User: The target is a ubiquitin-like protease family profile domain-containing protein from Cucumis melo.

Target sequence: MSRKGYANLAYELDELVATNKNEDILTDALGSKEHGGREHSTRKDVVYPSNYTDVNEIIKLLNRHAVNNMKDVDMICIPMNELIFGSDKFVYLASEDFLHYCGMVEIGYMCILAHITCLWDKCDFARNVFVIDQSKISSHIKDRDLRSRNLTNQLEAVNLEQKVLIPYNTGFHWMLHVIDLRENCIYVLDSLRSKVNEDIHGIINVLICIQFIYMQCPRQLDSVGCGYYVQKYIHEIVYNSSTSITSLFNTKNVYRQEDIDEIRTEWAAFVSRFL

Starting minibinder: MMVENLMTVVAANAPSSKKIIRKLLEIYRKEYPEEVVKKNIEYILDSIEGHEELRKVFEEFLK

Co-folded model of the target and the binder:
């Protein structure tokens, strides 16, 4: 509902605070056990630090809605801005997508697409990037030449001033490739710092004389965080679109939990508008 | 649009993908002629590599 104001949301948050004791049980089942006991003092204290209480309350609201109000077959449908992919495309999210996101569990492409849609809604600088539809170049497609043609067909619409974002999943791991057409290079942002992925290299090699640059980007410390890291990379690129990729990702070794929670709050606030 | 939306969910590689595909196919079956839906499913099955569980969902709708 886009017509509900902040006053209604604040009212619903007050109601949730009164009943939030069950939230800890669900969060423990879904989220904190994913870290295996390793921590940055980021365990379940999102409920208790007063300076973070409002930030985390939208996460709690969304999680409670998914538990209490969504049936197993229910899904929400978020229209993407048609300028993102040039067509009327939709993001579909089921209850487990919300539970996984709120619990810091691995996330799928739909969660990343919802975030991209959010950025286009919130930030005028989003027009300075061009997003490649990963589903048209995915390894799920048998015909490798078709995957390459789909990439080049999408690139035909790109302005040289735009950075080209290619979210890519290896089947097990999210990473981001960023093409700079002016410099004829591609930056690889891989939060695990993995070995070269030959599949995506082969698809991209349709571009003559392109140089791959493997970035010393912020590194994930867990086994499930790669999707959230990609969201943070995309956020930073969109909001700093005049900054070179090398300058933007040269200074941090890791993201702190508060950096990741900022992205999660942004995501949750956006998708909650469609409940 | 049908093919594009369904292929996006296949590429999503999420635990929810199976349920979302089933729900979308139920919607499309009500909105489009049966032969159009089946033809698009056949195209998808011919185009994708692997994913046996998702293939089974598409195959349920080819009856």
């Amino acid at each position: 509902m886009s017509r509900k104001g902040y006053a209604n949301l604040a009212y619903e948050l007050d109601e949730l605070v009164a009943t939030n004791k069950n939230e800890d049980i669900l969060t423990d089942a879904l989220g904190s056990k994913e870290h295996g006991g390793r921590e940055h003092s980021t365990r379940k204290d999102v409920v208790y630090p007063s300076n973070y209480t409002d930030v985390n309350e939208i996460i709690k609201l969304l999680n409670r809605h998914a538990v209490n109000n969504m049936k197993d077959v229910d899904m929400i449908c978020i229209p993407m801005n048609e300028l993102i992919f040039g067509s009327d495309k939709f993001v579909y999210l089921a209850s487990e997508d919300f539970l996984h996101y709120c619990g810091m569990v691995e996330i799928g492409y739909m969660c990343i697409l919802a975030h991209i849609t959010c950025l286009w809604d919130k930030c005028d600088f989003a027009r300075n990037v061009f997003v490649i539809d990963q589903s048209k170049i995915s390894s799920h497609i048998k015909d490798r030449d078709l995957r390459s043609r789909n990439l080049t067909n999408q690139l035909e619409a790109v302005n040289l001033e735009q950075k080209v974002l290619i979210p890519y999943n290896t089947g097990f791991h999210w990473m981001l490739h960023v093409i700079d057409l002016r410099e004829n290079c591609i930056y690889v942002l891989d939060s695990l710092r993995s070995k070269v992925n030959e599949d995506i290299h082969g698809i991209i090699n349709v571009l003559i004389c392109i140089q791959f640059i493997y970035m010393q980007c912020p590194r994930q410390l867990d086994s499930v965080g790669c999707g959230y890291y990609v969201q943070k990379y995309i956020h930073e690129i969109v909001y700093n679109s005049s900054t070179s990729i090398t300058s933007l990702f040269n200074t941090k070794n890791v993201y702190r939990q508060e950096d990741i929670d900022e992205i999660r709050t942004e995501w949750a606030a956006f998708v909650s508008r469609f409940l | 649009m049908m093919v594009e939306n369904l292929m996006t969910v296949v590429a999503a590689n999420a635990p929810s993908s199976k349920k979302i595909i089933r729900k979308l196919l139920e919607i499309y079956r009500k909105e489009y002629p049966e032969e159009v839906v089946k033809k698009n499913i056949e195209y998808i099955l011919d185009s994708i590599e692997g994913h046996e569980e998702l293939r089974k969902v598409f195959e349920e709708f080819l009856k």

Reply: All structures and effects described here are computed, with designs judged at their predicted interfaces rather than measured.

User: What do the binder mutations p.Met1Phe and p.Ala11Gly do?

Reply: They are predicted to weaken binding. In the binder's first helix, Ala11 rests against target Ser135, whereas glycine only brushes that area and may loosen the helix. Binder Thr8 also loses its hydrogen bond to Ser135. At the chain's tip, phenylalanine finds no lasting contact. The starting design remains the baseline.

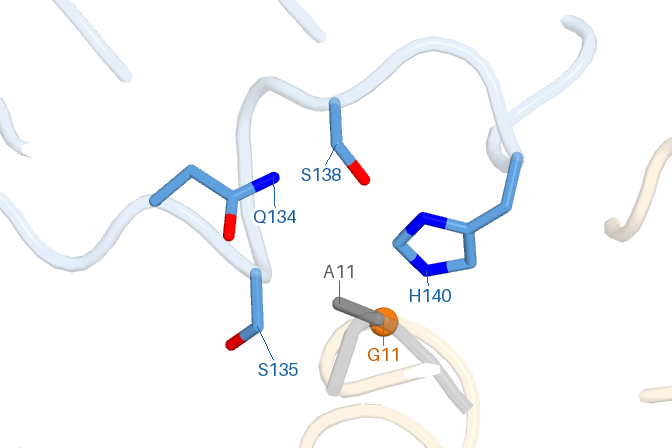
Position 11 in p.Ala11Gly near Gln134, Ser135, Ser138 and His140, with the old side chain gray, the new orange and target residues blue. Throughout, dashed lines are the polar contacts of just the one model drawn; some don't hold up in repeat predictions, and the text doesn't count them.

User: What about p.Ile20Met with p.Leu45Phe?

Reply: A large predicted loss, with no reliable placement on the target. Ile20, in the second helix, sits against the target's hydrophobic Met75, Tyr92 and Ala94, while Leu45, in the third, only grazes Lys142. Flexible methionine may fit that patch poorly, or phenylalanine may disturb the binder's fold.

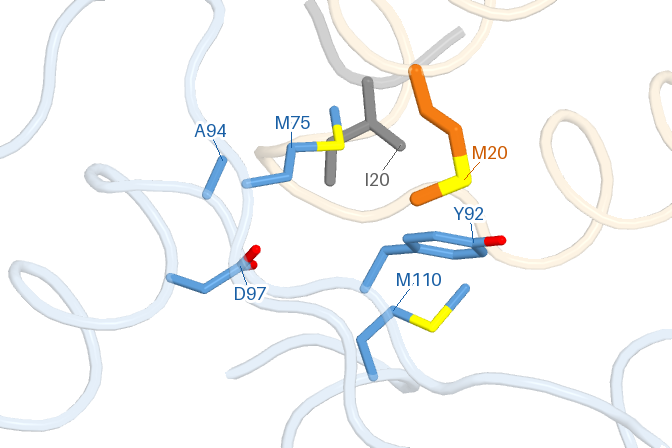
The p.Ile20Met site beside target Met75, Tyr92 and Ala94.

User: And p.Glu4Gln with p.Lys19Glu?

Reply: Predicted affinity decreases sharply. Binder Glu4 forms a salt bridge with target Lys136, which neutral glutamine cannot keep. Lys19, in the second helix, pairs with target Asp72 and Glu96; glutamate loses those bridges and touches Val73 instead. Placing negative charge near this acidic patch is probably costly.

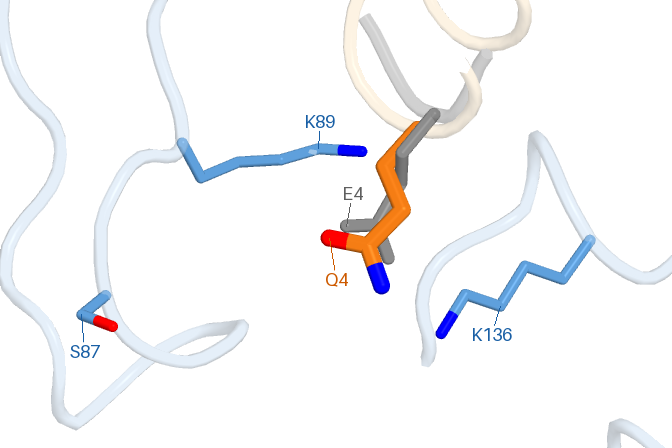
The p.Glu4Gln site with target Ser87, Lys89 and Lys136.

User: How do p.Glu4Trp and p.Val10Asn fare?

Reply: They are expected to hurt badly, leaving the binding arrangement uncertain. Tryptophan removes the charge that pairs with target Lys136. Val10 hardly reaches target His140, but asparagine is a poor helix former and could unsettle the first helix.

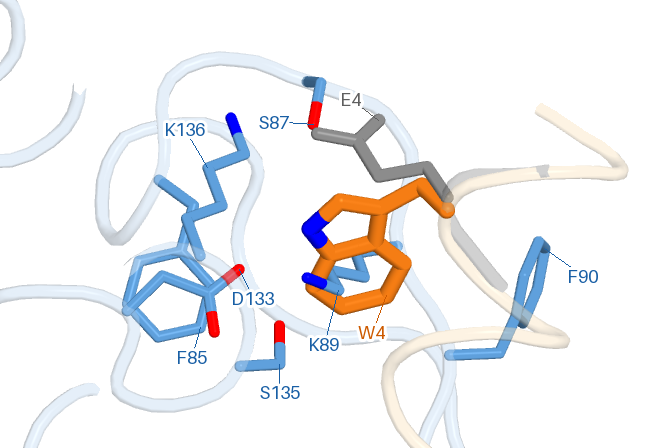
The p.Glu4Trp variant overlaid on the earlier design's pose, near target Lys89, Asp133 and Lys136.

User: What happens with p.Ala11Thr and p.Ile27Met?

Reply: This variant is predicted to strengthen binding and becomes the baseline. Where alanine simply leans on target Ser135, Thr11 also reaches Ser138 and hydrogen-bonds to Gln134 through both backbone and side chain. A small hydroxyl-bearing residue seems to suit this polar spot, although binder Thr8 lets go of Ser135. Met27, in the second helix, makes no stable target contact, so threonine is the likelier contributor, but the two are not separated.

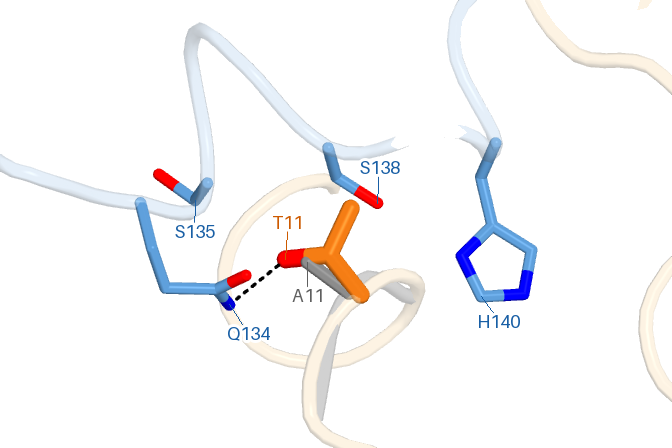
The p.Ala11Thr site among target Gln134, Ser135, Ser138 and His140.

User: What about p.Val9Ile, p.Ala14Gly and p.His51Tyr?

Reply: Together they give a predicted loss. Ile9 keeps valine's contact with target Met110 and adds Tyr92, Gly14 remains marginal, and Tyr51 retains histidine's hydrogen bond to target His140. However, binder Thr11 loses its side-chain bond to Gln134, and Ala12 its backbone bond to Tyr109. Extra bulk at 9 or flexibility at 14 may shift this stretch.

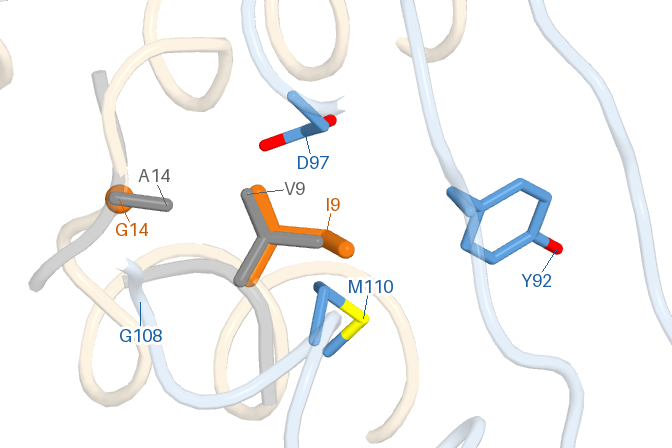
The p.Val9Ile and p.Ala14Gly sites with target Tyr92, Asp97, Gly108 and Met110.

User: And p.Glu4Asp with p.Ala12Met?

Reply: They are predicted to destabilize the complex considerably. In this baseline Glu4 pairs with target Lys89; the shorter aspartate pairs with Lys136 instead. Met12, in the loop after the first helix, touches target Tyr109 and Met110 but lacks alanine's backbone bond to Tyr109. Binder Thr11 also releases Gln134, suggesting that the segment is displaced.

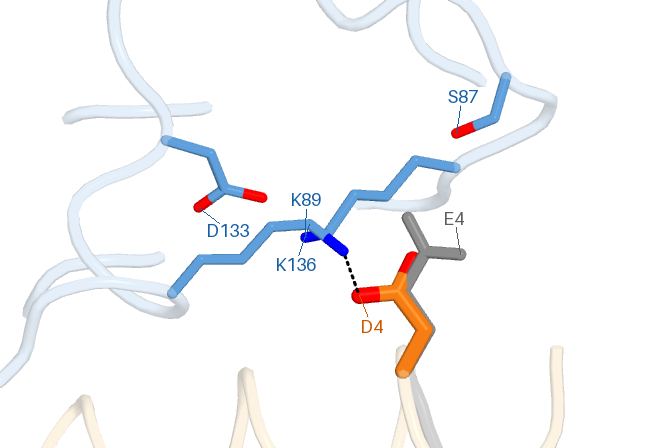
The p.Glu4Asp site near target Lys89, Asp133 and Lys136.

User: What do p.Thr11Ala and p.Asn13Gly do?

Reply: Predicted affinity decreases. Ala11 touches target Ser135 and His140, but threonine's hydrogen bonds to Gln134 disappear. Gly13 gives up the loop's contact with target Asn169, and binder Ala12 loses its bond to Tyr109. This fits a useful role for the hydroxyl, though loop flexibility may also matter.

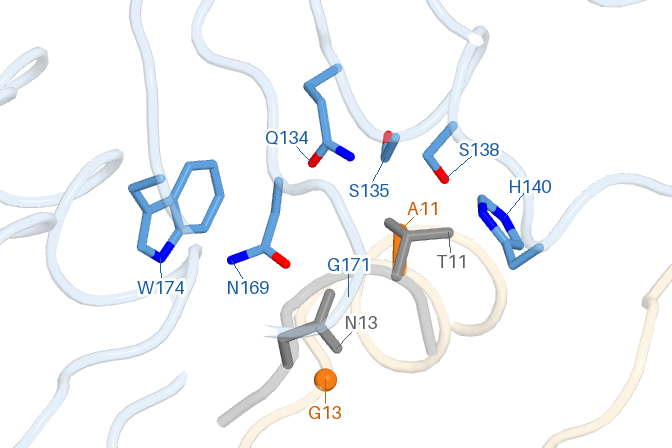
The p.Thr11Ala and p.Asn13Gly sites with target Gln134, Ser135, His140 and Asn169.

User: How about p.Glu4Ile, p.Ser16Pro and p.Glu49Leu?

Reply: The predicted loss is severe, and no dependable pose emerges. Isoleucine cannot replace Glu4's salt bridge to target Lys89, and proline lacks the hydroxyl with which Ser16 can bond to Asp97. Leucine removes an acidic loop residue lying against target Lys142. Any of these could contribute.

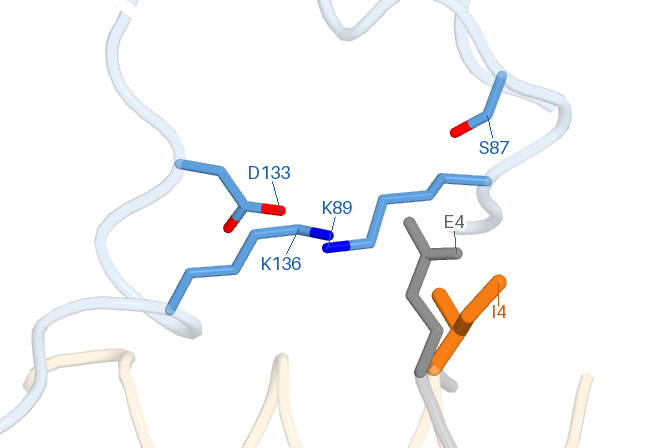
The p.Glu4Ile variant superimposed on the earlier design's pose, near target Lys89 and Lys136.

User: And p.Met7Tyr with p.Ser47Trp?

Reply: These are expected to hurt substantially. Tyr7 touches target Ile141 as methionine does. Trp47, in the third helix, reaches target Leu146 but loses serine's backbone bond to Lys142. Binder Thr11 and Asn13 also part from Gln134 and Asn169, so the large rings may push the binder out of position.

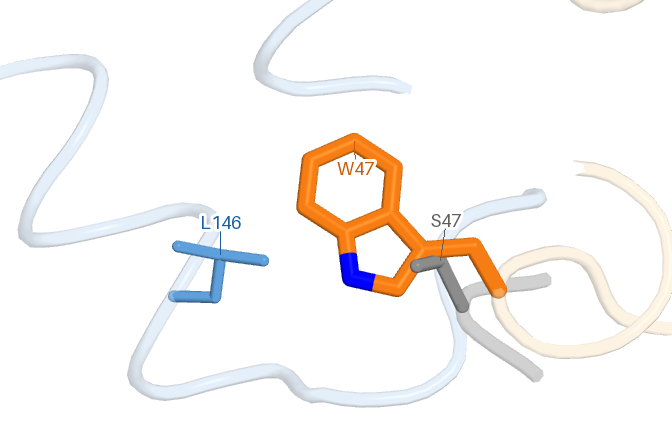
The p.Ser47Trp site beside target Leu146.

User: What comes of p.Lys23Gln, p.Ser47Leu and p.His51Glu?

Reply: A predicted gain, and all three pass into the baseline. Leu47 preserves the backbone bond to target Lys142 and adds hydrophobic contact with Ile141, apparently fitting where tryptophan does not. Gln23, in the second helix, keeps target Met75 and adds Val73. Glu51, like histidine, hydrogen-bonds to target His140, which binder Val10 and Thr11 now also engage. No single mutation can take the credit.

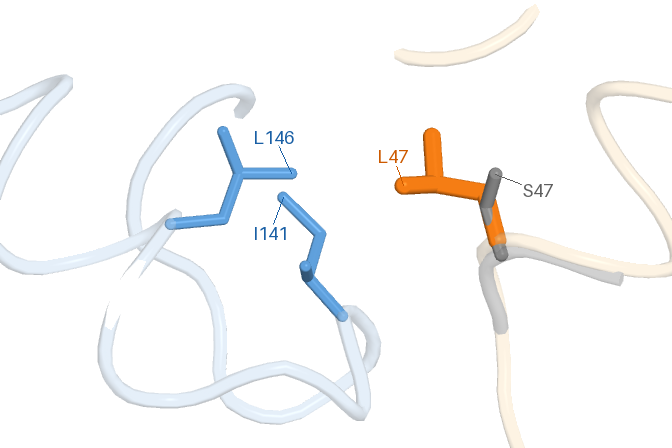
The p.Ser47Leu site with target Ile141 and Leu146.

User: What about p.Thr11Tyr and p.Asn13Thr?

Reply: They are predicted to weaken binding greatly. Tyr11 keeps a hydrogen bond to target Gln134 and reaches Tyr109 and the Asn169 backbone, while Thr13 trades Asn169 for a bond to His140. Yet binder Met7 leaves Ile141, and the backbone bonds from Val10 to His140 and Ala12 to Tyr109 vanish. Tyrosine's bulk may gain local contacts at its neighbors' expense.

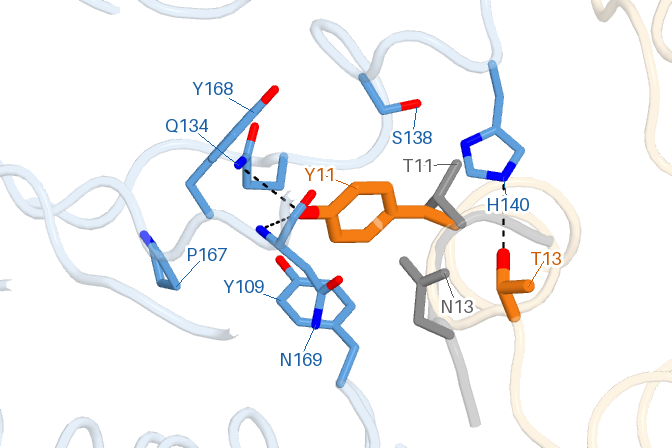
The p.Thr11Tyr and p.Asn13Thr sites with target Tyr109, Gln134, His140 and Asn169.

User: And p.Gln23Leu with p.Asp46Ala?

Reply: Predicted affinity is essentially unchanged, so the baseline stays. Leu23 touches target Val73 and Met75 just as glutamine does. Position 46, in the third helix, bonds to target Lys142 through its backbone, which alanine preserves. Both positions seem tolerant, unless opposite effects cancel.

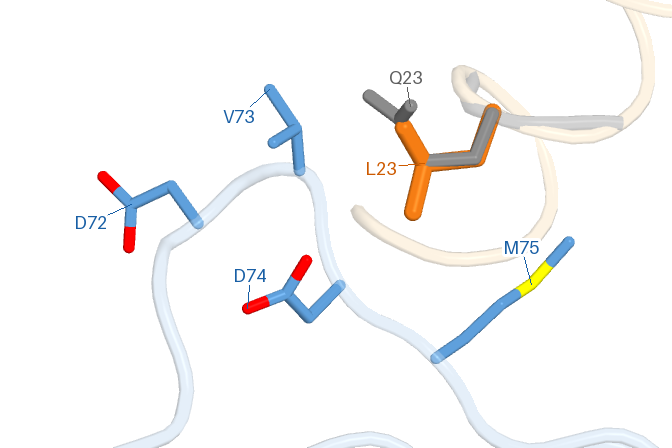
The p.Gln23Leu site near target Val73 and Met75.

User: How do p.Asn13Leu, p.Pro15Ala and p.Glu51Pro fare?

Reply: They are predicted to destabilize the complex heavily, with no convincing docked arrangement. In the baseline, these binder loop residues meet the target: Asn13 at Asn169, Pro15 at Glu96 and His100, and Glu51 at His140. Removing polar groups and changing where proline restrains the backbone could misshape both loops.

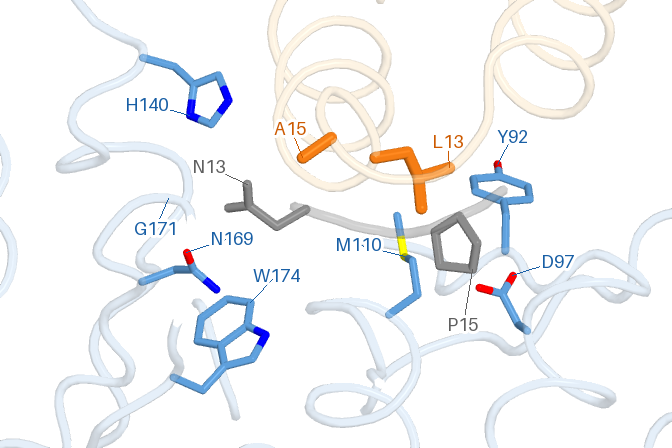
The p.Asn13Leu and p.Pro15Ala variant placed on the earlier design's pose, near target Asp97, His140 and Asn169.

User: What about p.Leu24Phe and p.Ile48Val?

Reply: The pair is expected to hurt. Phe24 retains leucine's contacts with target Met75 and Tyr92 and adds Met110, but binder Lys19 loses its salt bridge to Asp72 and Ile20 leaves Leu93. The ring may nudge the second helix aside. Loop residue 48 only skims target His140 and Lys142 either way.

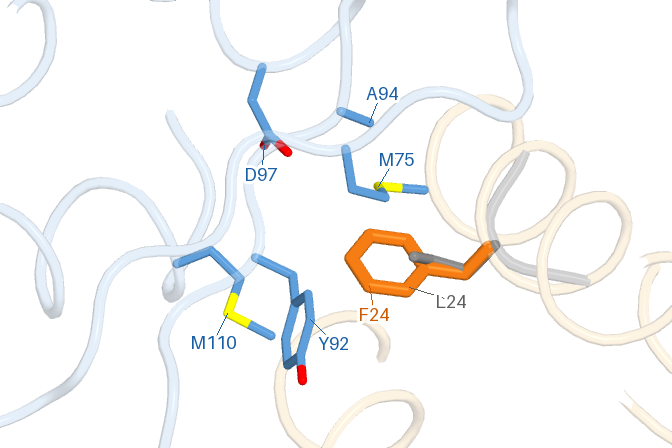
The p.Leu24Phe site with target Met75, Tyr92 and Met110, with the old binder overlaid on the new pose.

User: Which design is best overall?

Reply: The one carrying p.Ala11Thr, p.Lys23Gln, p.Ile27Met, p.Ser47Leu and p.His51Glu. It has a confidently modelled interface and a large predicted gain over the start.

Final sequence: MMVENLMTVVTANAPSSKKIIRQLLEMYRKEYPEEVVKKNIEYILDLIEGEEELRKVFEEFLK

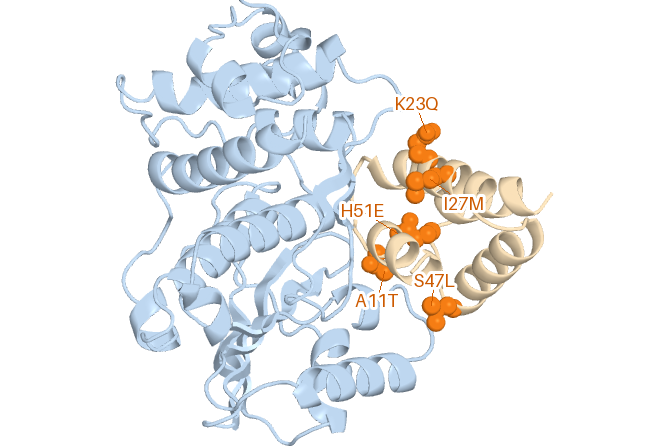
The whole final complex, with the target pale blue, the binder pale orange and side chains differing from the start as orange spheres.

User: What does this target want from a binder?

Reply: The predictions favor moderately sized hydrophobic residues: binder Ile20 and Leu24 on the target patch around Tyr92, Val9 on Met110, and Met7 and Leu47 on Ile141. They also favor a small hydrogen-bonding Thr11 at target Gln134, positive Lys19 between Asp72 and Glu96, and polar Thr8, Ser16 and Glu51 facing Lys89, Asp97 and His140.

Backbone bonds from binder positions 10, 12, 46, 47 and 49 to target Tyr109, His140 and Lys142 appear worth preserving, as does the loop carrying Asn13 and Pro15. Positions 23 and 46 seem more flexible in side-chain choice.

Every variant replacing binder Glu4 is a large predicted loss, although it makes no steady contact in the final model. The predictions also discourage aromatic bulk at 11, 24 and 47, glycine around 11 to 14, and negative charge at 19. Since mutations always come in combination, these individual preferences remain inferences.